# Minibinder design against lipoate--protein ligase

The target is lipoate--protein ligase from the TACK group.

Target sequence: MIGSVDVVQSGSALYKAKKGLIKIKLEVDEGRIKDLRIEGDFFFYPEDRLWDLEKNLVGCKVEVEELTQRIAEFYKSNDISSPGVKPEDFAKAIILAAKSVAV

Starting binder sequence: SMNRFQRLARAGAEALLAGDDAEAQRLIEEFDRIAREEGHTGRVRPPTLEDLIDVFVEAAVEIKGDVDEEELLRRARRLFQ

Predicted structure:
Amino acid sequence: MIGSVDVVQSGSALYKAKKGLIKIKLEVDEGRIKDLRIEGDFFFYPEDRLWDLEKNLVGCKVEVEELTQRIAEFYKSNDISSPGVKPEDFAKAIILAAKSVAV
Amino acid sequence: SMNRFQRLARAGAEALLAGDDAEAQRLIEEFDRIAREEGHTGRVRPPTLEDLIDVFVEAAVEIKGDVDEEELLRRARRLFQ
Repeated sequence: MIGSVDVVQSGSALYKAKKGLIKIKLEVDEGRIKDLRIEGDFFFYPEDRLWDLEKNLVGCKVEVEELTQRIAEFYKSNDISSPGVKPEDFAKAIILAAKSVAV
Repeated sequence: SMNRFQRLARAGAEALLAGDDAEAQRLIEEFDRIAREEGHTGRVRPPTLEDLIDVFVEAAVEIKGDVDEEELLRRARRLFQ
């Protein structure tokens, strides 16, 4: 094709963690997170740090190991408390959203 | 640096581990009050008493490592009806 258009892939997912339900809305560009929204039925404290987590993950590869490590580092740096919801739960939720073609 | 939420979570965990039910009761009531004072973004559910119990028990496991988490949960739930 003579013209190329950057194609942002959009996806969403519901992911069941041990003590909660994580909802992801995701935009991916060339295998990296362009935009991320995290919501759900779970405990996350401090609650307003969830916005900072979303921003922290922009530019991260959509790969479970990298996401899990980045989220775990965020947890430690921000003293996050989320009983029943782990960094790998968010990573898996994001991967699930990335594989989605529609909600 | 530990904020007020973290200090109460640790103190509550220590009270549970020591079997100091009166202190644990006082601390969960204070913890509940502080948790409800915070603004809420609408991104996640507001904290419940069950969430706060889970925070105490999780902290207790971090402090002592070899605790029976299920038994500690059962005791905390009975204490806070």

Every structure and binding outcome described here comes from computation rather than experiment.

1. The first candidate carries R45F. The binder's R45, in a loop, lies against target D41 and F42, forming a salt bridge with D41 and a hydrogen bond to its backbone. Placed in the starting design, R45F shifts predicted binding very unfavorably. No reliable bound structure emerges, so the cause is uncertain, but a bulky aromatic ring may fit poorly beside the acidic D41.

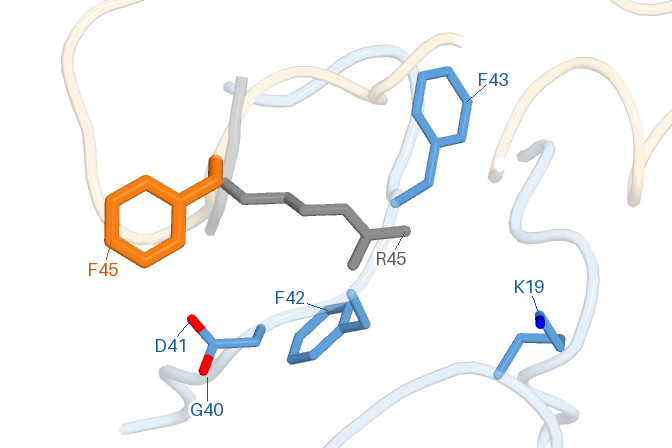
R45F near target D41 and F42, with the old side chain in gray, the new one in orange and target residues in blue. Only one of the repeated predictions is pictured each time, with dashes for its possible hydrogen bonds; only those that persist from model to model count as bonds in the text.

2. D54Q changes an aspartate in binder helix 3 that forms a salt bridge with target K19 and touches target P83. Swapping it in is predicted to leave a much weaker binder, and it is dropped. The complex cannot be modelled with confidence. A neutral amide cannot pair charges with the lysine, which probably contributes.

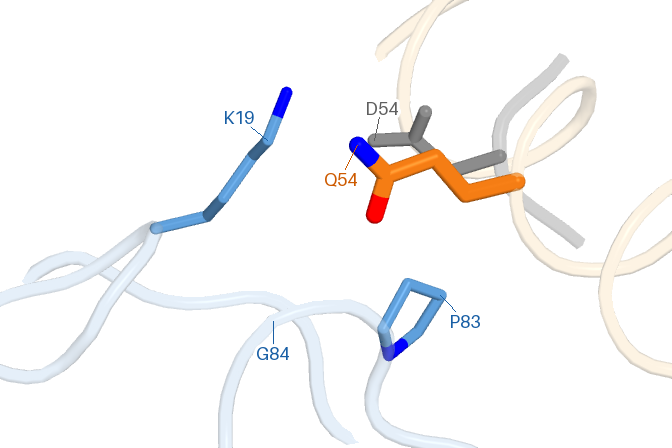
D54Q beside target K19, P83 and G84.

3. H40D/D54E alters the binder's loop histidine, which hydrogen-bonds to target E47, and the aspartate paired with target K19. With both mutations, the binder is expected to hold the target far less firmly, so neither is kept. Its placement is uncertain. An acid near target E47 could be repelled, and the longer glutamate could sit badly, but their effects cannot be separated.

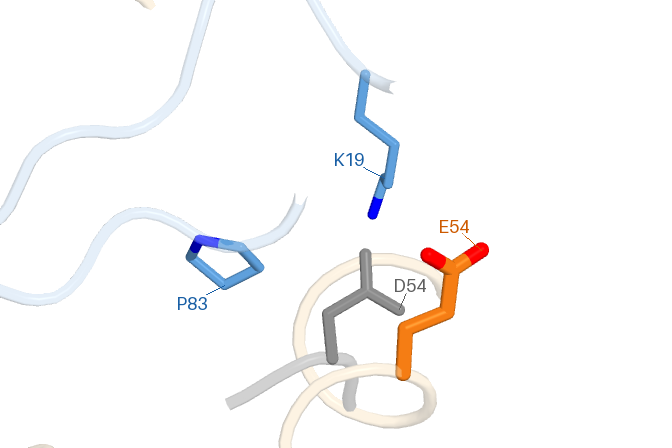
D54E beside target K19 and P83.

4. D54I puts a branched hydrophobic side chain where the binder's aspartate meets target K19 and P83. In the starting design, it moves computed binding in an unfavorable direction and is set aside. The isoleucine still touches both residues, but the salt bridge is gone, and binder V55 loses contact with target F43. Nonpolar contact apparently does not make up for the charge pair.

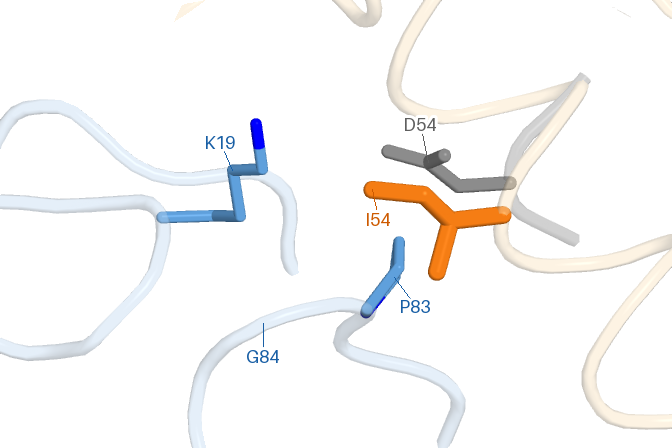
D54I with target K19, P83 and G84.

5. E38W/D54E replaces a glutamate in binder helix 2 that rests on target Y45 and hydrogen-bonds to it, and lengthens the acid facing target K19. The swap gives a weaker predicted binder, and the starting design stands. Binder W38 reaches target F43, Y45 and E47, while binder E54 keeps the salt bridge but leaves target P83. The binder shifts, and its R43 and R45 lose contacts with target I38 and F42 respectively. The larger side chains may be unseating that loop.

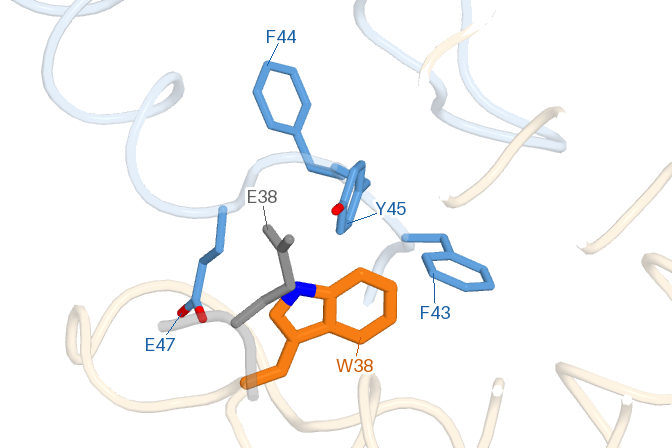
E38W among target F43, Y45 and E47, with the old binder laid onto the new pose.

6. R4E/D68S changes a residue in binder helix 1 and another in a loop, neither in lasting contact with the target. With this pair, the binder is predicted to hold the target more firmly, and it becomes the best design so far. The new residues also stay off the target, though binder M2 now touches target P46. The benefit may be indirect, and neither mutation can be credited alone.

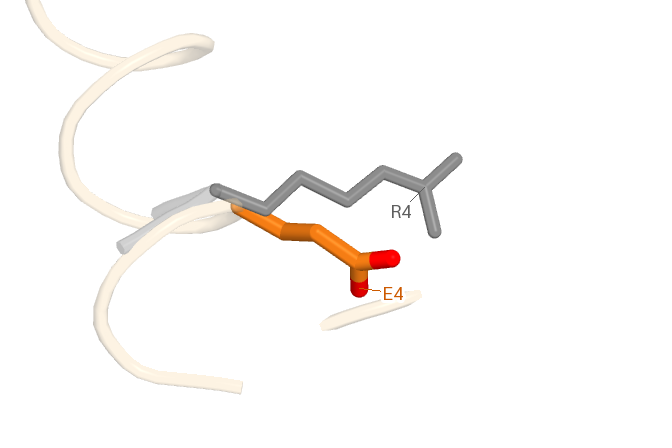
R4E, with no target residue close enough to show.

7. T41Q/V44E alters two binder loop residues: T41 sits against target E47 and W51, and V44 against target F42 and E47. Added to the best design so far, the pair shifts modelled binding sharply for the worse and is discarded. No dependable binding arrangement is found. Plausibly the new glutamate is repelled by target E47, or the glutamine is too long for the threonine's place.

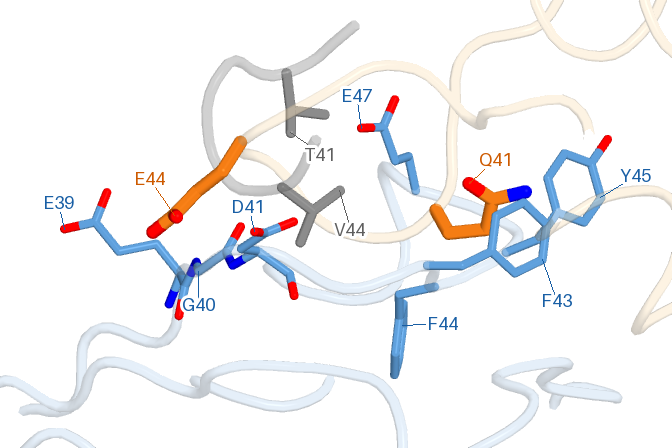
T41Q/V44E near target D41, F43 and E47, with the variant laid onto the earlier design's pose.

8. F56M exchanges a phenylalanine in binder helix 3, which has no consistent target contact, for a flexible methionine. Swapping it in is expected to leave a weaker binder, so the best design so far is unchanged. The methionine does not engage the target either, and the contacts do not explain the result.

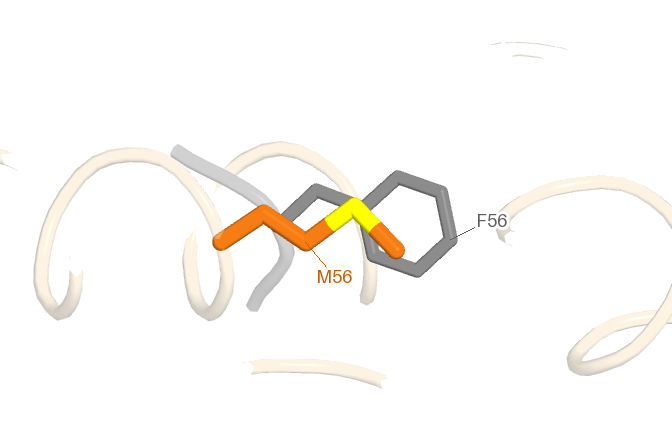
F56M, with no target residue in drawing range.

9. F5W enlarges an aromatic residue in binder helix 1 that nestles against target F43, Y45 and S81. With tryptophan, the binder holds the target less firmly in the prediction, and phenylalanine stays. The new ring touches the same residues, while binder R45 trades a hydrogen bond to the backbone of target D41 for one to that of F42. The extra bulk may subtly alter the seating without finding new partners.

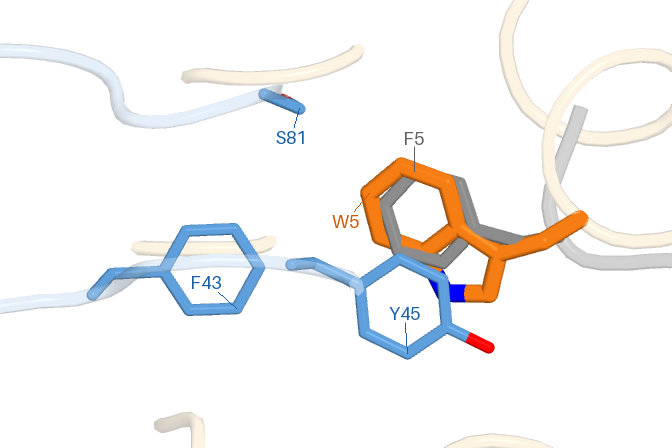
F5W against target F43, Y45 and S81.

10. F31M replaces a phenylalanine in binder helix 2 that makes no lasting contact with the target. Placed in the best design so far, it shifts predicted binding favorably and is carried forward. The methionine also stays off the target, but binder A35 now meets target Y45, binder T41 meets target D48, and binder N3 hydrogen-bonds to the backbone of target D79. Although binder M2 and R45 give up some contact, repacking within the binder may present helix 2 better.

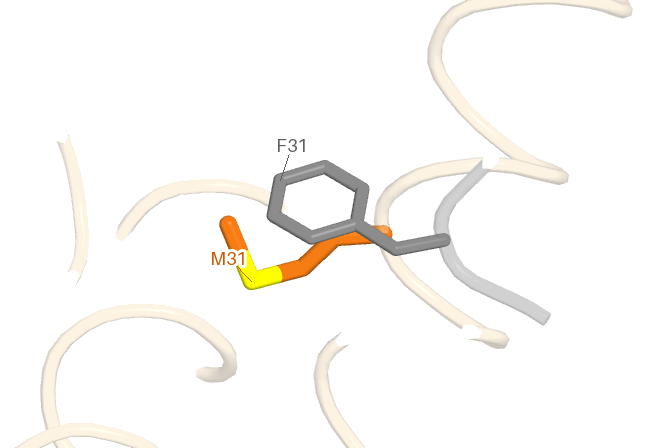
F31M, with no target residue near enough to draw.

11. N3Q/R45P changes two binder loop positions. N3 hydrogen-bonds to the backbone of target D79, and R45 lies on target D41 and F42, pairing its charge with D41. The swap is predicted to leave an about equally good binder and is not adopted. The glutamine has no steady partner and the proline touches only D41, while binder M2 regains target P46 and binder E69 forms a salt bridge with target K18. These gains may offset the losses, or proline's rigidity may suit the loop.

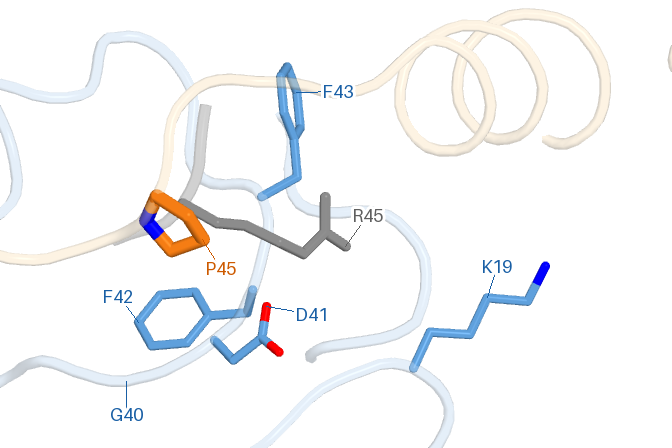
R45P near target G40, D41 and F42.

12. V55T/F56M alters neighbors in binder helix 3, where V55 rests on target P83 and F56 has no steady target contact. With both, the binder is computed to grip the target more firmly, and both are kept. T55 only grazes P83, and M56 stays off the target. Farther away, binder S1 and Q6 gain hydrogen bonds to target D79 and S81 respectively, and binder N3 reaches target Y45, suggesting a small readjustment. F56M alone was unfavorable in candidate 8, so the difference may come from V55T or from the F31M background.

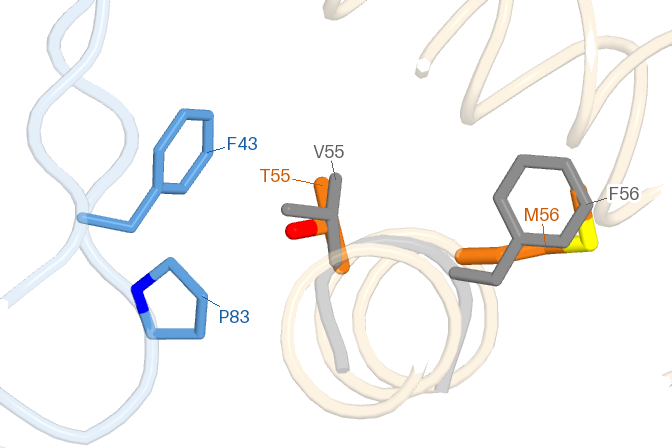
V55T/F56M with target F43 and P83.

13. E38D/D51L shortens the binder glutamate that hydrogen-bonds to target Y45, touches P46 and sits near the like-charged D48. It also replaces a helix 3 aspartate lying on target F43 and P83. In the best design so far, the pair shifts predicted binding unfavorably and is dropped. Binder D38 hydrogen-bonds to the backbone of target E47 instead of to Y45, binder L51 adds contact with target K19, and binder Q6 lets go of target D79. Losing the tyrosine bond, or an acid near the lysine, could be responsible.

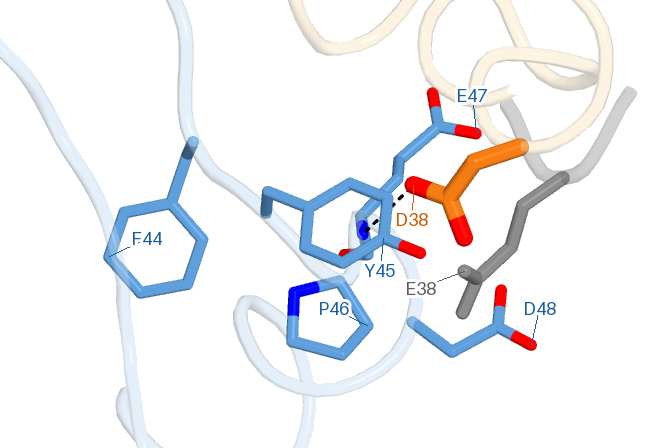
E38D beside target Y45, P46, E47 and D48.

14. F5E puts an acid in place of the binder ring that contacts target F43, Y45 and S81. Swapping it in leaves a far weaker predicted binder, so F5 is retained. The glutamate touches only Y45, binder I34 loses that tyrosine, and binder Q6 loses its hydrogen bonds to target D79 and S81. A charged group is probably costly to bury against this aromatic patch and covers it poorly.

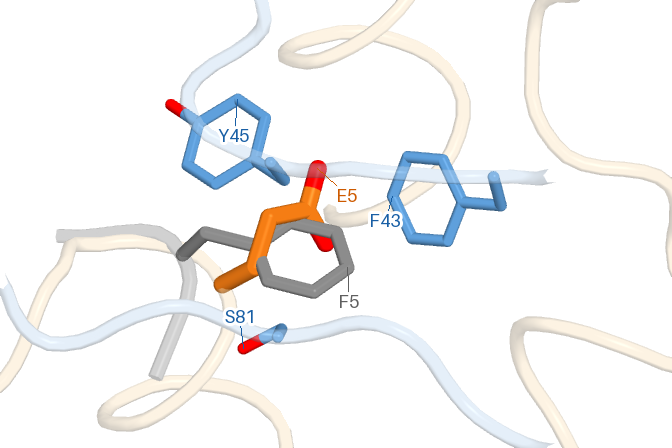
F5E facing target F43, Y45 and S81.

15. Q6S shortens a residue in binder helix 1 that hydrogen-bonds to target S81 and the backbone of D79. With serine, the binder is expected to hold the target about as firmly, and the mutation is not taken up. S6 hydrogen-bonds to target D79, and binder N3 gains bonds to that residue as binder S1 loses its own. This polar network seems able to rearrange at little cost.

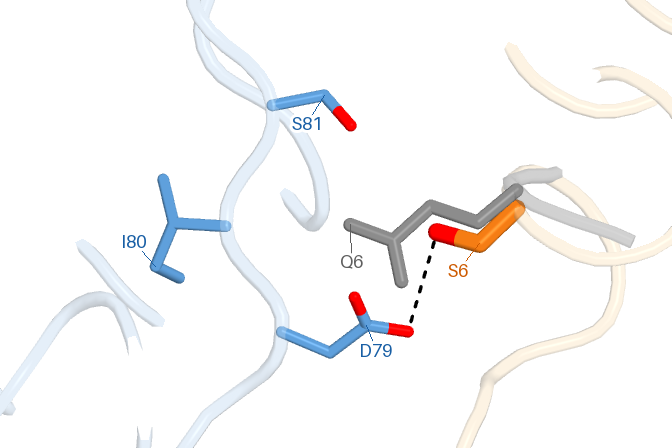
Q6S near target D79, I80 and S81.

16. N3Y/R45Q replaces binder N3, which touches target Y45 and bonds to the D79 backbone, and binder R45, which engages target D41 and F42. Placed in the best design so far, the pair shifts computed binding very unfavorably and is discarded. The tyrosine spreads over target Y45, P46 and D79 and hydrogen-bonds to target R49. The glutamine keeps the backbone bond to F42 but lacks the salt bridge. Binder I34 and A35 both leave target Y45, so the new ring may displace helix 2, though either mutation could be the cause.

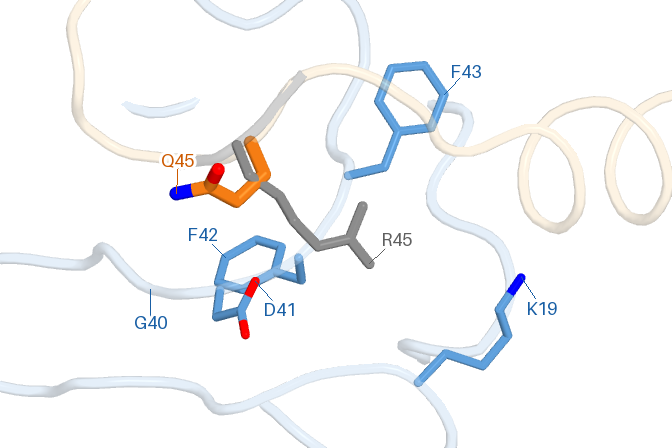
R45Q near target D41, F42 and F43.

17. D51G removes the side chain in binder helix 3 that lies against target F43 and P83. The swap is predicted to leave a weaker binder and is not kept. Glycine hardly reaches either residue, and despite new hydrogen bonds elsewhere, binder N3 and I34 lose target Y45 and binder A35 loses target F43. Poorer coverage of these rings is a likely reason, and glycine may also loosen the helix.

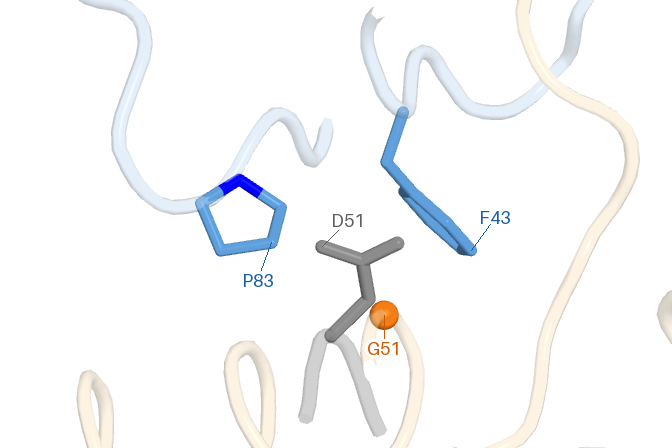
D51G with target F43 and P83.

The best design overall is candidate 12, which carries R4E/F31M/V55T/F56M/D68S. It is predicted to bind far better than the starting design, and its interface is modelled with confidence.

Final binder sequence: SMNEFQRLARAGAEALLAGDDAEAQRLIEEMDRIAREEGHTGRVRPPTLEDLIDTMVEAAVEIKGDVSEEELLRRARRLFQ

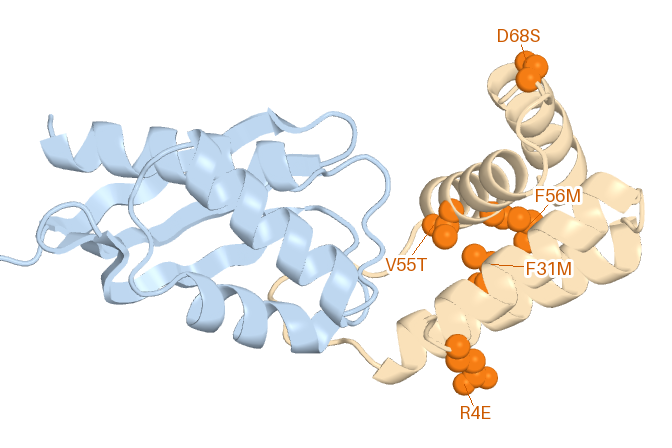
The final complex, with the target in pale blue, the binder in pale orange and the side chains that differ from the start as orange spheres.

The predictions favor a binder that closely covers the target's aromatic F43 and Y45, here with binder F5, I34, A35, E38, P47 and D51. Phenylalanine suits position 5 better than tryptophan and far better than glutamate. Aspartate is preferred at binder position 54, where it pairs with target K19 while touching P83. In the binder's loop, compact T41 and V44 meet target E47, while R43 bonds to the target's strand backbone and pairs with target E54, although that arginine was never varied. Binder position 6 accepts either polar residue tried, glutamine or serine. Position 45 does well with arginine and tolerates proline alongside N3Q.

The predictions disfavor an aromatic residue at binder position 45, a neutral one at 54 and glycine at 51. On the less certain evidence of paired mutations, they also disfavor new acids near target E47 and large rings at binder positions 3 and 38. What they favor is preserving the central contacts while adjusting residues behind or beside the interface, where every predicted gain arose.